Mutating a minibinder against an MpsC domain protein

The target is the Na+-translocating membrane potential-generating system MpsC domain-containing protein from Nitrospirota, possibly a single domain of it.

Target sequence: MGLVAGVVPARLPTVVAGGLESVHGGDYNRPRVIGINHWGRVTLPVASKGEKEAAVRTAIIKFEQEFLGRGPDEVRVFIVRDMLVVRLKGVLTPAERQLAKTAEGIDMVKRLRQNLIAQGRERLCEQVMDLIGAKVTALFTDIDTVVGERIFVFTLESDIEANFR

Starting binder sequence: NGQTPEERRLVIEYVMMLVDIRDGEAGPLSSLSEEARESIRQTAREILEELRNNPLFAEAYREGVARVARYRAQ

Predicted structure:
Amino acid sequence: MGLVAGVVPARLPTVVAGGLESVHGGDYNRPRVIGINHWGRVTLPVASKGEKEAAVRTAIIKFEQEFLGRGPDEVRVFIVRDMLVVRLKGVLTPAERQLAKTAEGIDMVKRLRQNLIAQGRERLCEQVMDLIGAKVTALFTDIDTVVGERIFVFTLESDIEANFR
Amino acid sequence: NGQTPEERRLVIEYVMMLVDIRDGEAGPLSSLSEEARESIRQTAREILEELRNNPLFAEAYREGVARVARYRAQ
């Protein structure tokens, strides 16, 4: 298999098996076929809801590792109409847990984490747009230092949940 | 009491590490741009100053400063 056999350029579109949807008002009514194409590509149909959720989960884990030096214990991702909801558990470092034992320390942790998110926000939103195929209009996020969890809510330009069949 | 002296040292060491994020060196946050790293350093400096002014952290702070001074003298 290797690098050559596929013949499909890596940046090119999806191969389809029942999963390819036309942007074009439904002009394409052919059944989709898995395995027609290659990679990077594209022998796969348009990603399912669960596949998009899994891709986002992987991107969030990588973002946390890259920007915070460690990954969370757990990440759950949900596409809900025009929102993408992400819940992370186990996000505090040992030092941050010690800081968060006082109100002043909680403020310190939140200021540090807010700055870290601000530095990666644009890239994270761009990655999410690429992965789910919808424009992100806003990102809401905060961390709770008592339970050591973070939530992200990405709002989307349209309800993409209806697109999954 | 919720913290031991060791836990306060852990806090100081963590914040001092963030203040010392250097250009081009491997380590936590090394994938960030230099502008982003400087923004994090500035926040860490503010936090470190607040900890320096907190009597509960006074000993941990002095120990952290002394440790850095000994390292640099070698």

All structures and binding outcomes here are computer predictions, not measurements.

Design 1. The binder mutation E7L is set against the reference, meaning the best design so far (at first, the starting binder), and its predicted binding is inferior. In helix 1, E7 lies against target Q98 and forms a salt bridge with target K101. Leucine cannot pair with that charge, which may be why the variant finds no reliable pose.

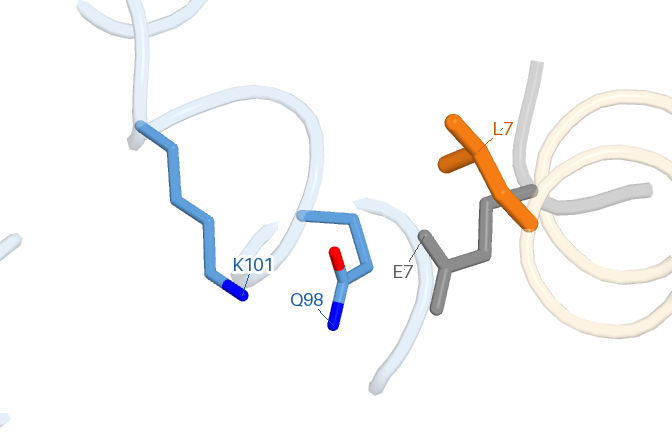
E7L beside target Q98 and K101, with the old side chain gray, the new one orange and target residues blue. Each close-up shows one of several predicted models, with close polar atoms joined by dashes; only those that persist from model to model count as bonds in the text.

Design 2. For Y14A, the predicted verdict is a loss. Y14, in helix 1, rests on target A95 and E96 and hydrogen-bonds to E96. Alanine only grazes A95, so removing the ring probably leaves a gap.

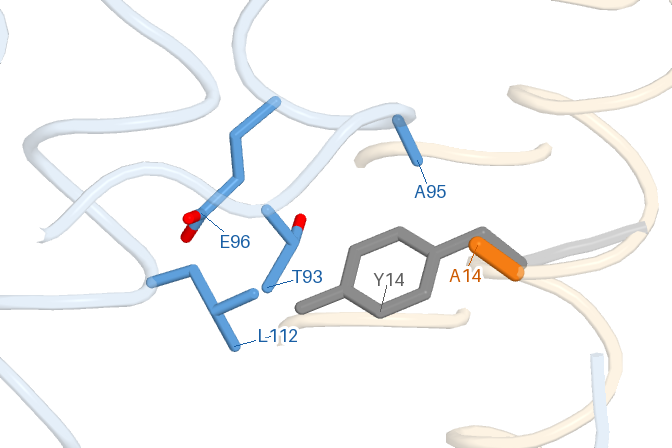
Y14A with target A95, E96 and L112.

Design 3. L29I is expected to weaken binding. This loop leucine touches target F67 and L116. Isoleucine keeps F67, loses L116 and adds a backbone-to-backbone hydrogen bond with target E66. These changes alone do not establish the cause.

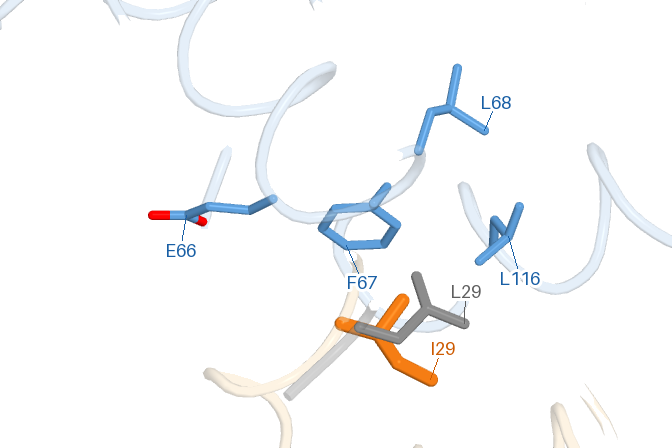
L29I with target E66, F67 and L116.

Design 4. Against the reference, S31E has inferior predicted binding. The loop serine only brushes target E66. Glutamate forms a salt bridge with target R123 but brings its negative charge close to E66, and the repulsion plausibly outweighs the new pairing.

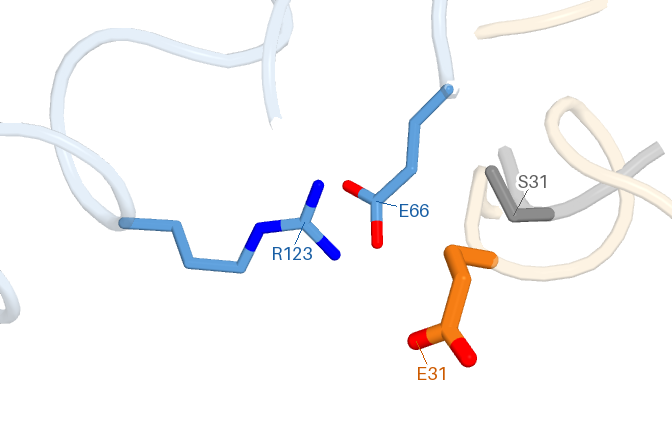
S31E with target E66 and R123.

Design 5. E7K with L10F registers a predicted loss. K7 still lies against target Q98, but now presents a positive charge to target K101. F10, in helix 1, covers target P94 and A95 as leucine does. Charge reversal is the likelier cause, although the pair is not separated.

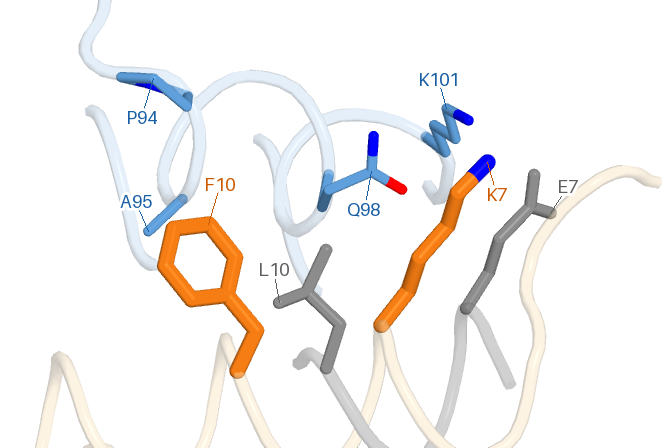
E7K and L10F with target P94, A95, Q98 and K101.

Design 6. Y14H is expected to weaken binding greatly. The variant cannot be placed with confidence. The smaller, more polar histidine ring seems a poor substitute for tyrosine over target A95 and E96.

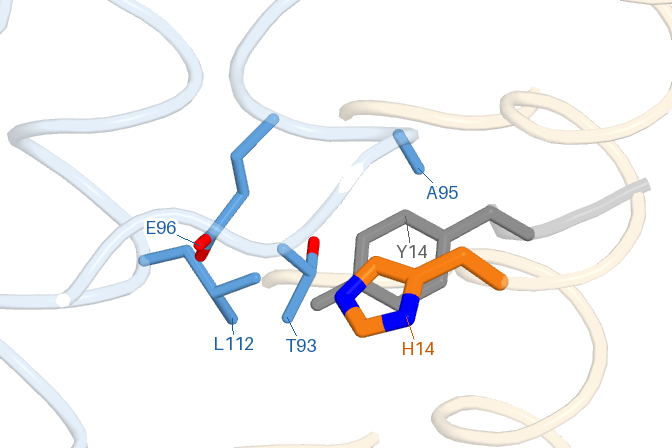
Y14H with target A95, E96 and L112.

Design 7. The combination of E7Q and A36L is far inferior to the reference in predicted binding. Glutamine removes the charge that pairs with target K101, while leucine adds nonpolar bulk where A36, in helix 2, meets target Q119. No dependable pose emerges, and either mutation could be responsible.

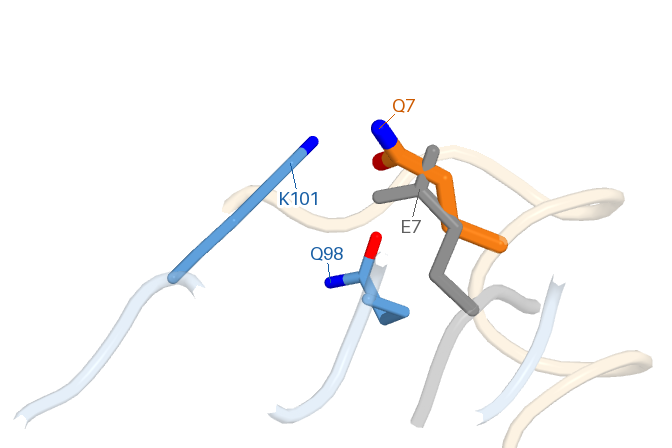
E7Q with target Q98 and K101.

Design 8. For G2T with L29V, the predicted verdict is neutral, and neither is kept. G2, in the opening loop, has no steady target contact, and threonine just reaches target K101. V29 gives up target F67 and L116 and gains a backbone hydrogen bond with target E66. The contacts do not explain why this pair fares better than L29I, which retains more of them.

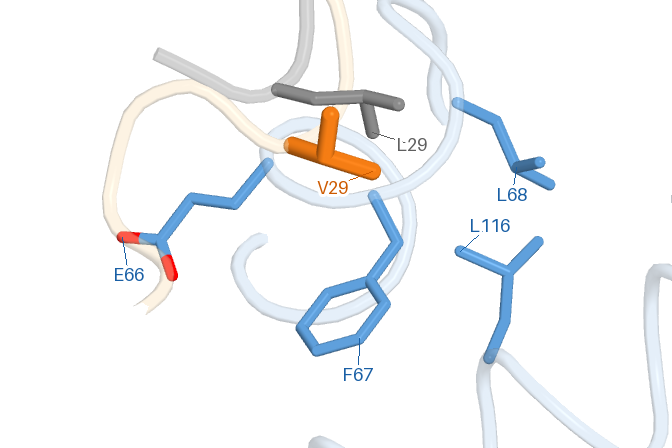
L29V with target E66, F67 and L116.

Design 9. A36L with I47R is expected to weaken binding severely, and gives no trustworthy pose. I47, in helix 2, sits on the hydrophobic target residues M108 and L112. Arginine would put a charge on that patch, near target R111. However, A36L again crowds the contact with target Q119 in principle, so it may share the blame.

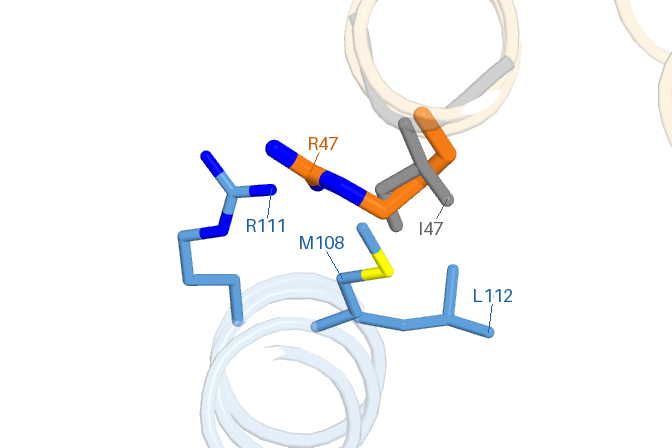
I47R laid onto the reference pose, with target M108, R111 and L112.

Design 10. Compared with the reference, I47V shows inferior predicted binding. Valine still touches target M108 and L112, and binder P28 gains a contact with target E66. With one carbon fewer, valine presumably fills the hydrophobic patch less completely.

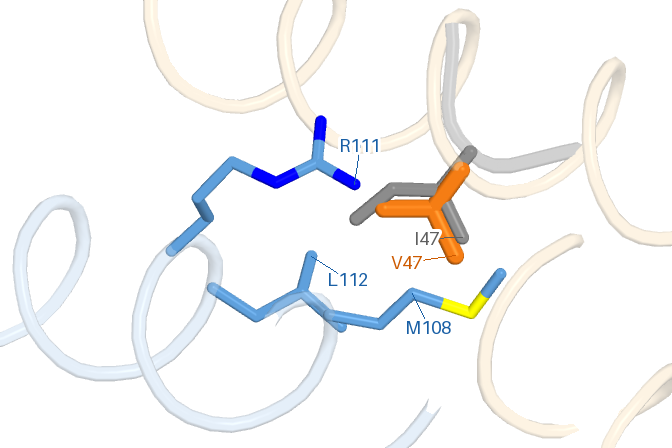
I47V with target M108, R111 and L112, the old binder laid onto the new pose.

Design 11. T43Y registers a large predicted loss. T43, in helix 2, fits against target R111 and L112 and hydrogen-bonds to target N115. The variant has no credible pose, suggesting that this spot lacks room for an aromatic ring.

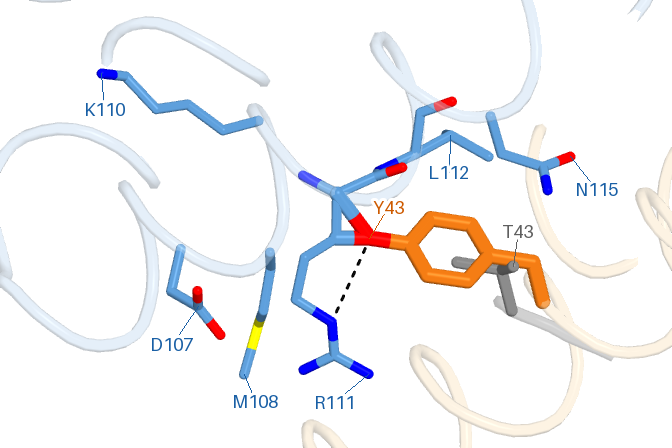
T43Y with target R111, L112 and N115.

Design 12. S39W with I40Y is expected to weaken binding sharply. In helix 2, S39 hydrogen-bonds to target N115 and Q119, while I40 nestles against target L116 and Q119. No reliable pose results, perhaps because two large rings hold the helices apart. Their separate effects are unknown.

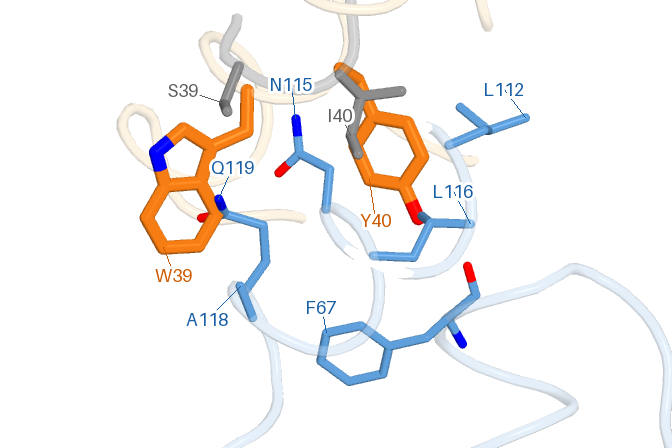
S39W and I40Y laid onto the reference pose, with target N115, L116 and Q119.

Design 13. L10V with L18I is indistinguishable from the reference in predicted binding, and is not kept. V10 retains target A95 but no longer reaches P94. I18, also in helix 1, touches target L112 as leucine does. Together, these modest aliphatic changes appear tolerable.

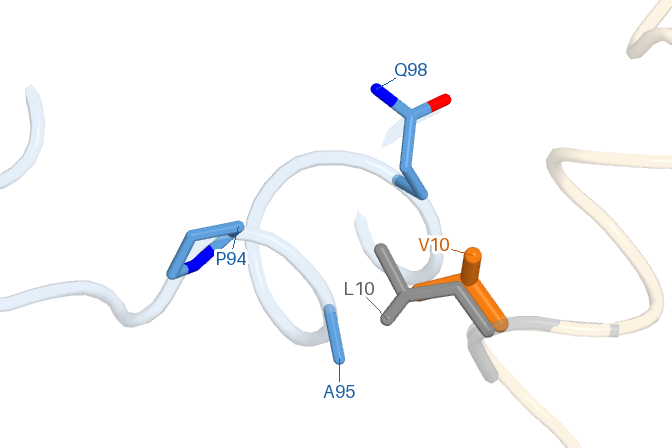
L10V with target P94, A95 and Q98.

Design 14. For Y14F with A36E, the predicted verdict is a large gain, and this design becomes the reference. The pose shifts. F14 loses the hydrogen bond to target E96 and the contact with A95, but lies against E96 and reaches the hydrophobic L99 and V109. E36 keeps alanine's contact with target Q119 and adds a salt bridge to target R123. Binder L10, I21 and P28 gain contacts with target Q98, L112 and F67, respectively. Binder Q3 loses its hydrogen bond to target Q98, while binder T43 and the backbone of S39 lose theirs to target N115. This comparison alone cannot divide the credit.

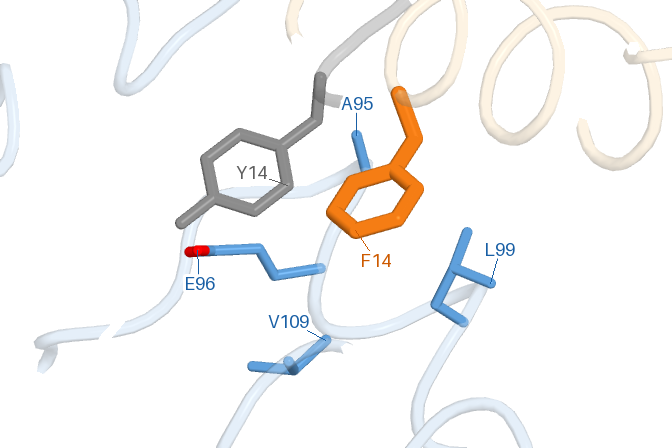
Y14F with target A95, E96, L99 and V109, the old binder laid onto the new pose.

Design 15. F14W with M17Y is expected to weaken binding greatly. W14 keeps target E96 and L99, gains A95 and L112, and loses V109. M17, in helix 1, skims target L112, whereas Y17 makes no steady contact. The pose moves, undoing the contacts just gained by binder L10, I21 and P28, although others form. The added bulk may prevent close seating, but neither mutation is isolated.

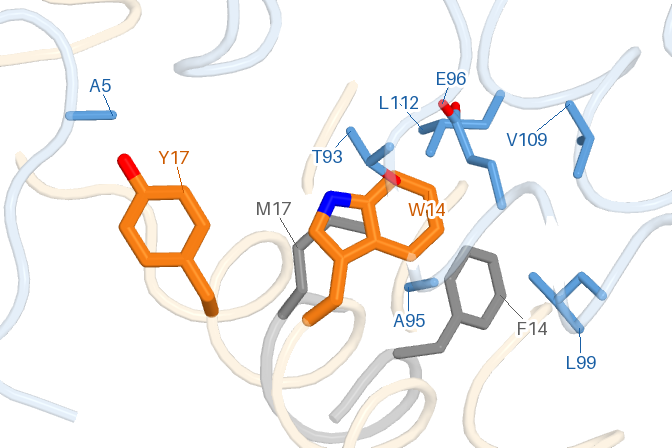
F14W and M17Y with target A95, E96, L99, V109 and L112.

Design 16. Set against the reference, F14A with A26Y has far inferior predicted binding and no dependable pose. A26 is a loop residue without steady target contact. Stripping the ring from target E96, L99 and V109 is the likelier cause, since alanine at position 14 also fares poorly in design 2.

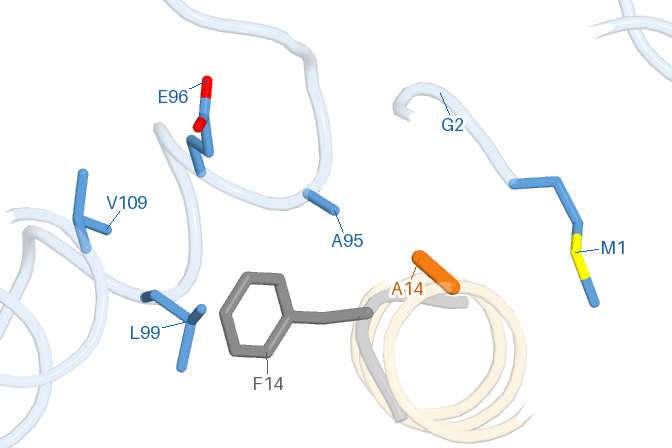
F14A with target E96, L99 and V109.

Design 17. L10F with F14M registers a large predicted loss, and the binder cannot be confidently placed. Phenylalanine enlarges the side chain facing target P94, A95 and Q98, while flexible methionine replaces the flat ring on target E96, L99 and V109. Either could spoil the fit.

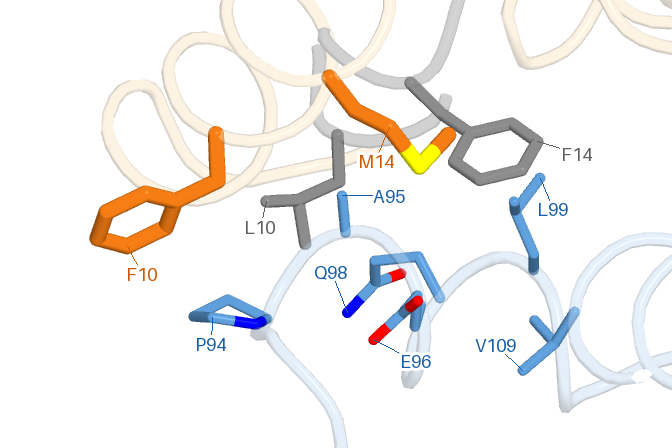
L10F and F14M with target P94, A95, E96, Q98, L99 and V109.

Design 18. F14Y is expected to strengthen binding, and becomes the reference, with E36 retained. Tyrosine keeps target E96, L99 and V109 and adds A95, although binder L18 and I21 lose contact with target L112. The original hydrogen bond to E96 does not return, so broader packing may explain the benefit. This reversal points to A36E as the source of the gain in design 14.

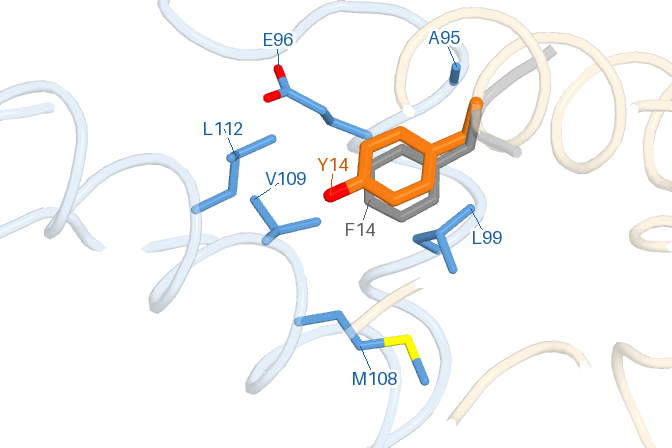
F14Y with target A95, E96, L99 and V109.

Design 19. F57Y with E59D is indistinguishable from the reference in predicted binding, and is not kept. In the loop before helix 3, Y57 preserves phenylalanine's contacts with target L99 and M108 and adds a hydrogen bond to target T102. Position 59, in helix 3, has no steady target contact with either acid. The new bond may merely repay the cost of taking the hydroxyl out of water.

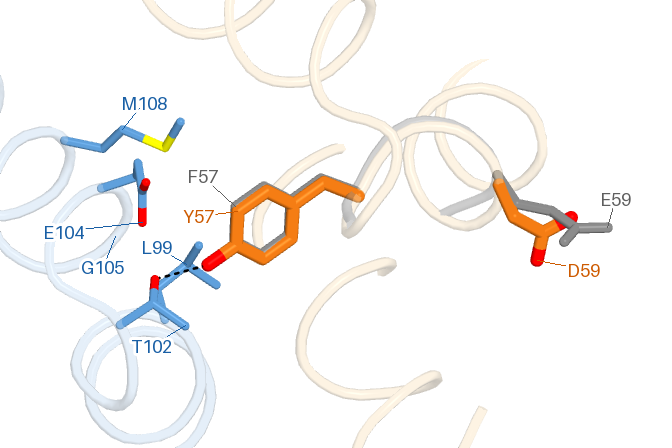
F57Y and E59D with target L99, T102 and M108.

The best overall is design 18, which differs from the start only by A36E and is predicted to bind far better, with a confidently modelled interface.

Final binder sequence: NGQTPEERRLVIEYVMMLVDIRDGEAGPLSSLSEEERESIRQTAREILEELRNNPLFAEAYREGVARVARYRAQ

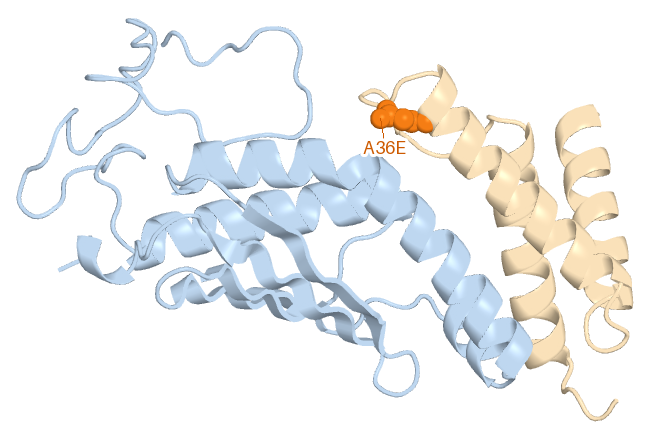
The final complex, with the target pale blue, the binder pale orange and the A36E side chain as orange spheres.

The predictions favor a binder that covers the target's hydrophobic surface and pairs acids with its basic residues. Binder E36 meets target R123, the one addition that lasts, and E7 meets target K101. Binder E50 also pairs with target R111, though it is untested and lies near the like-charged target D107.

Among the hydrophobic contacts, position 14 favors a six-membered aromatic ring, preferably tyrosine, over target A95, E96, L99 and V109. Position 47 favors isoleucine on target M108 and L112. Aliphatic binder residues 10, 11, 29, 32, 40 and 51, with an aromatic at 57, complete the cover. Small side chains at 39 and 43 appear to suit the close approach to target N115 and L112.

The predictions argue against removing or reversing the charge at binder position 7, placing an acid at 31 beside target E66, shrinking residue 14 or 47, and putting a large ring at 43. Rings at 39 and 40, leucine at 36 and arginine at 47 are also suspect, though seen only in pairs. An added hydrogen bond or salt bridge is not enough in itself: its value appears to depend on the surrounding charges and packing.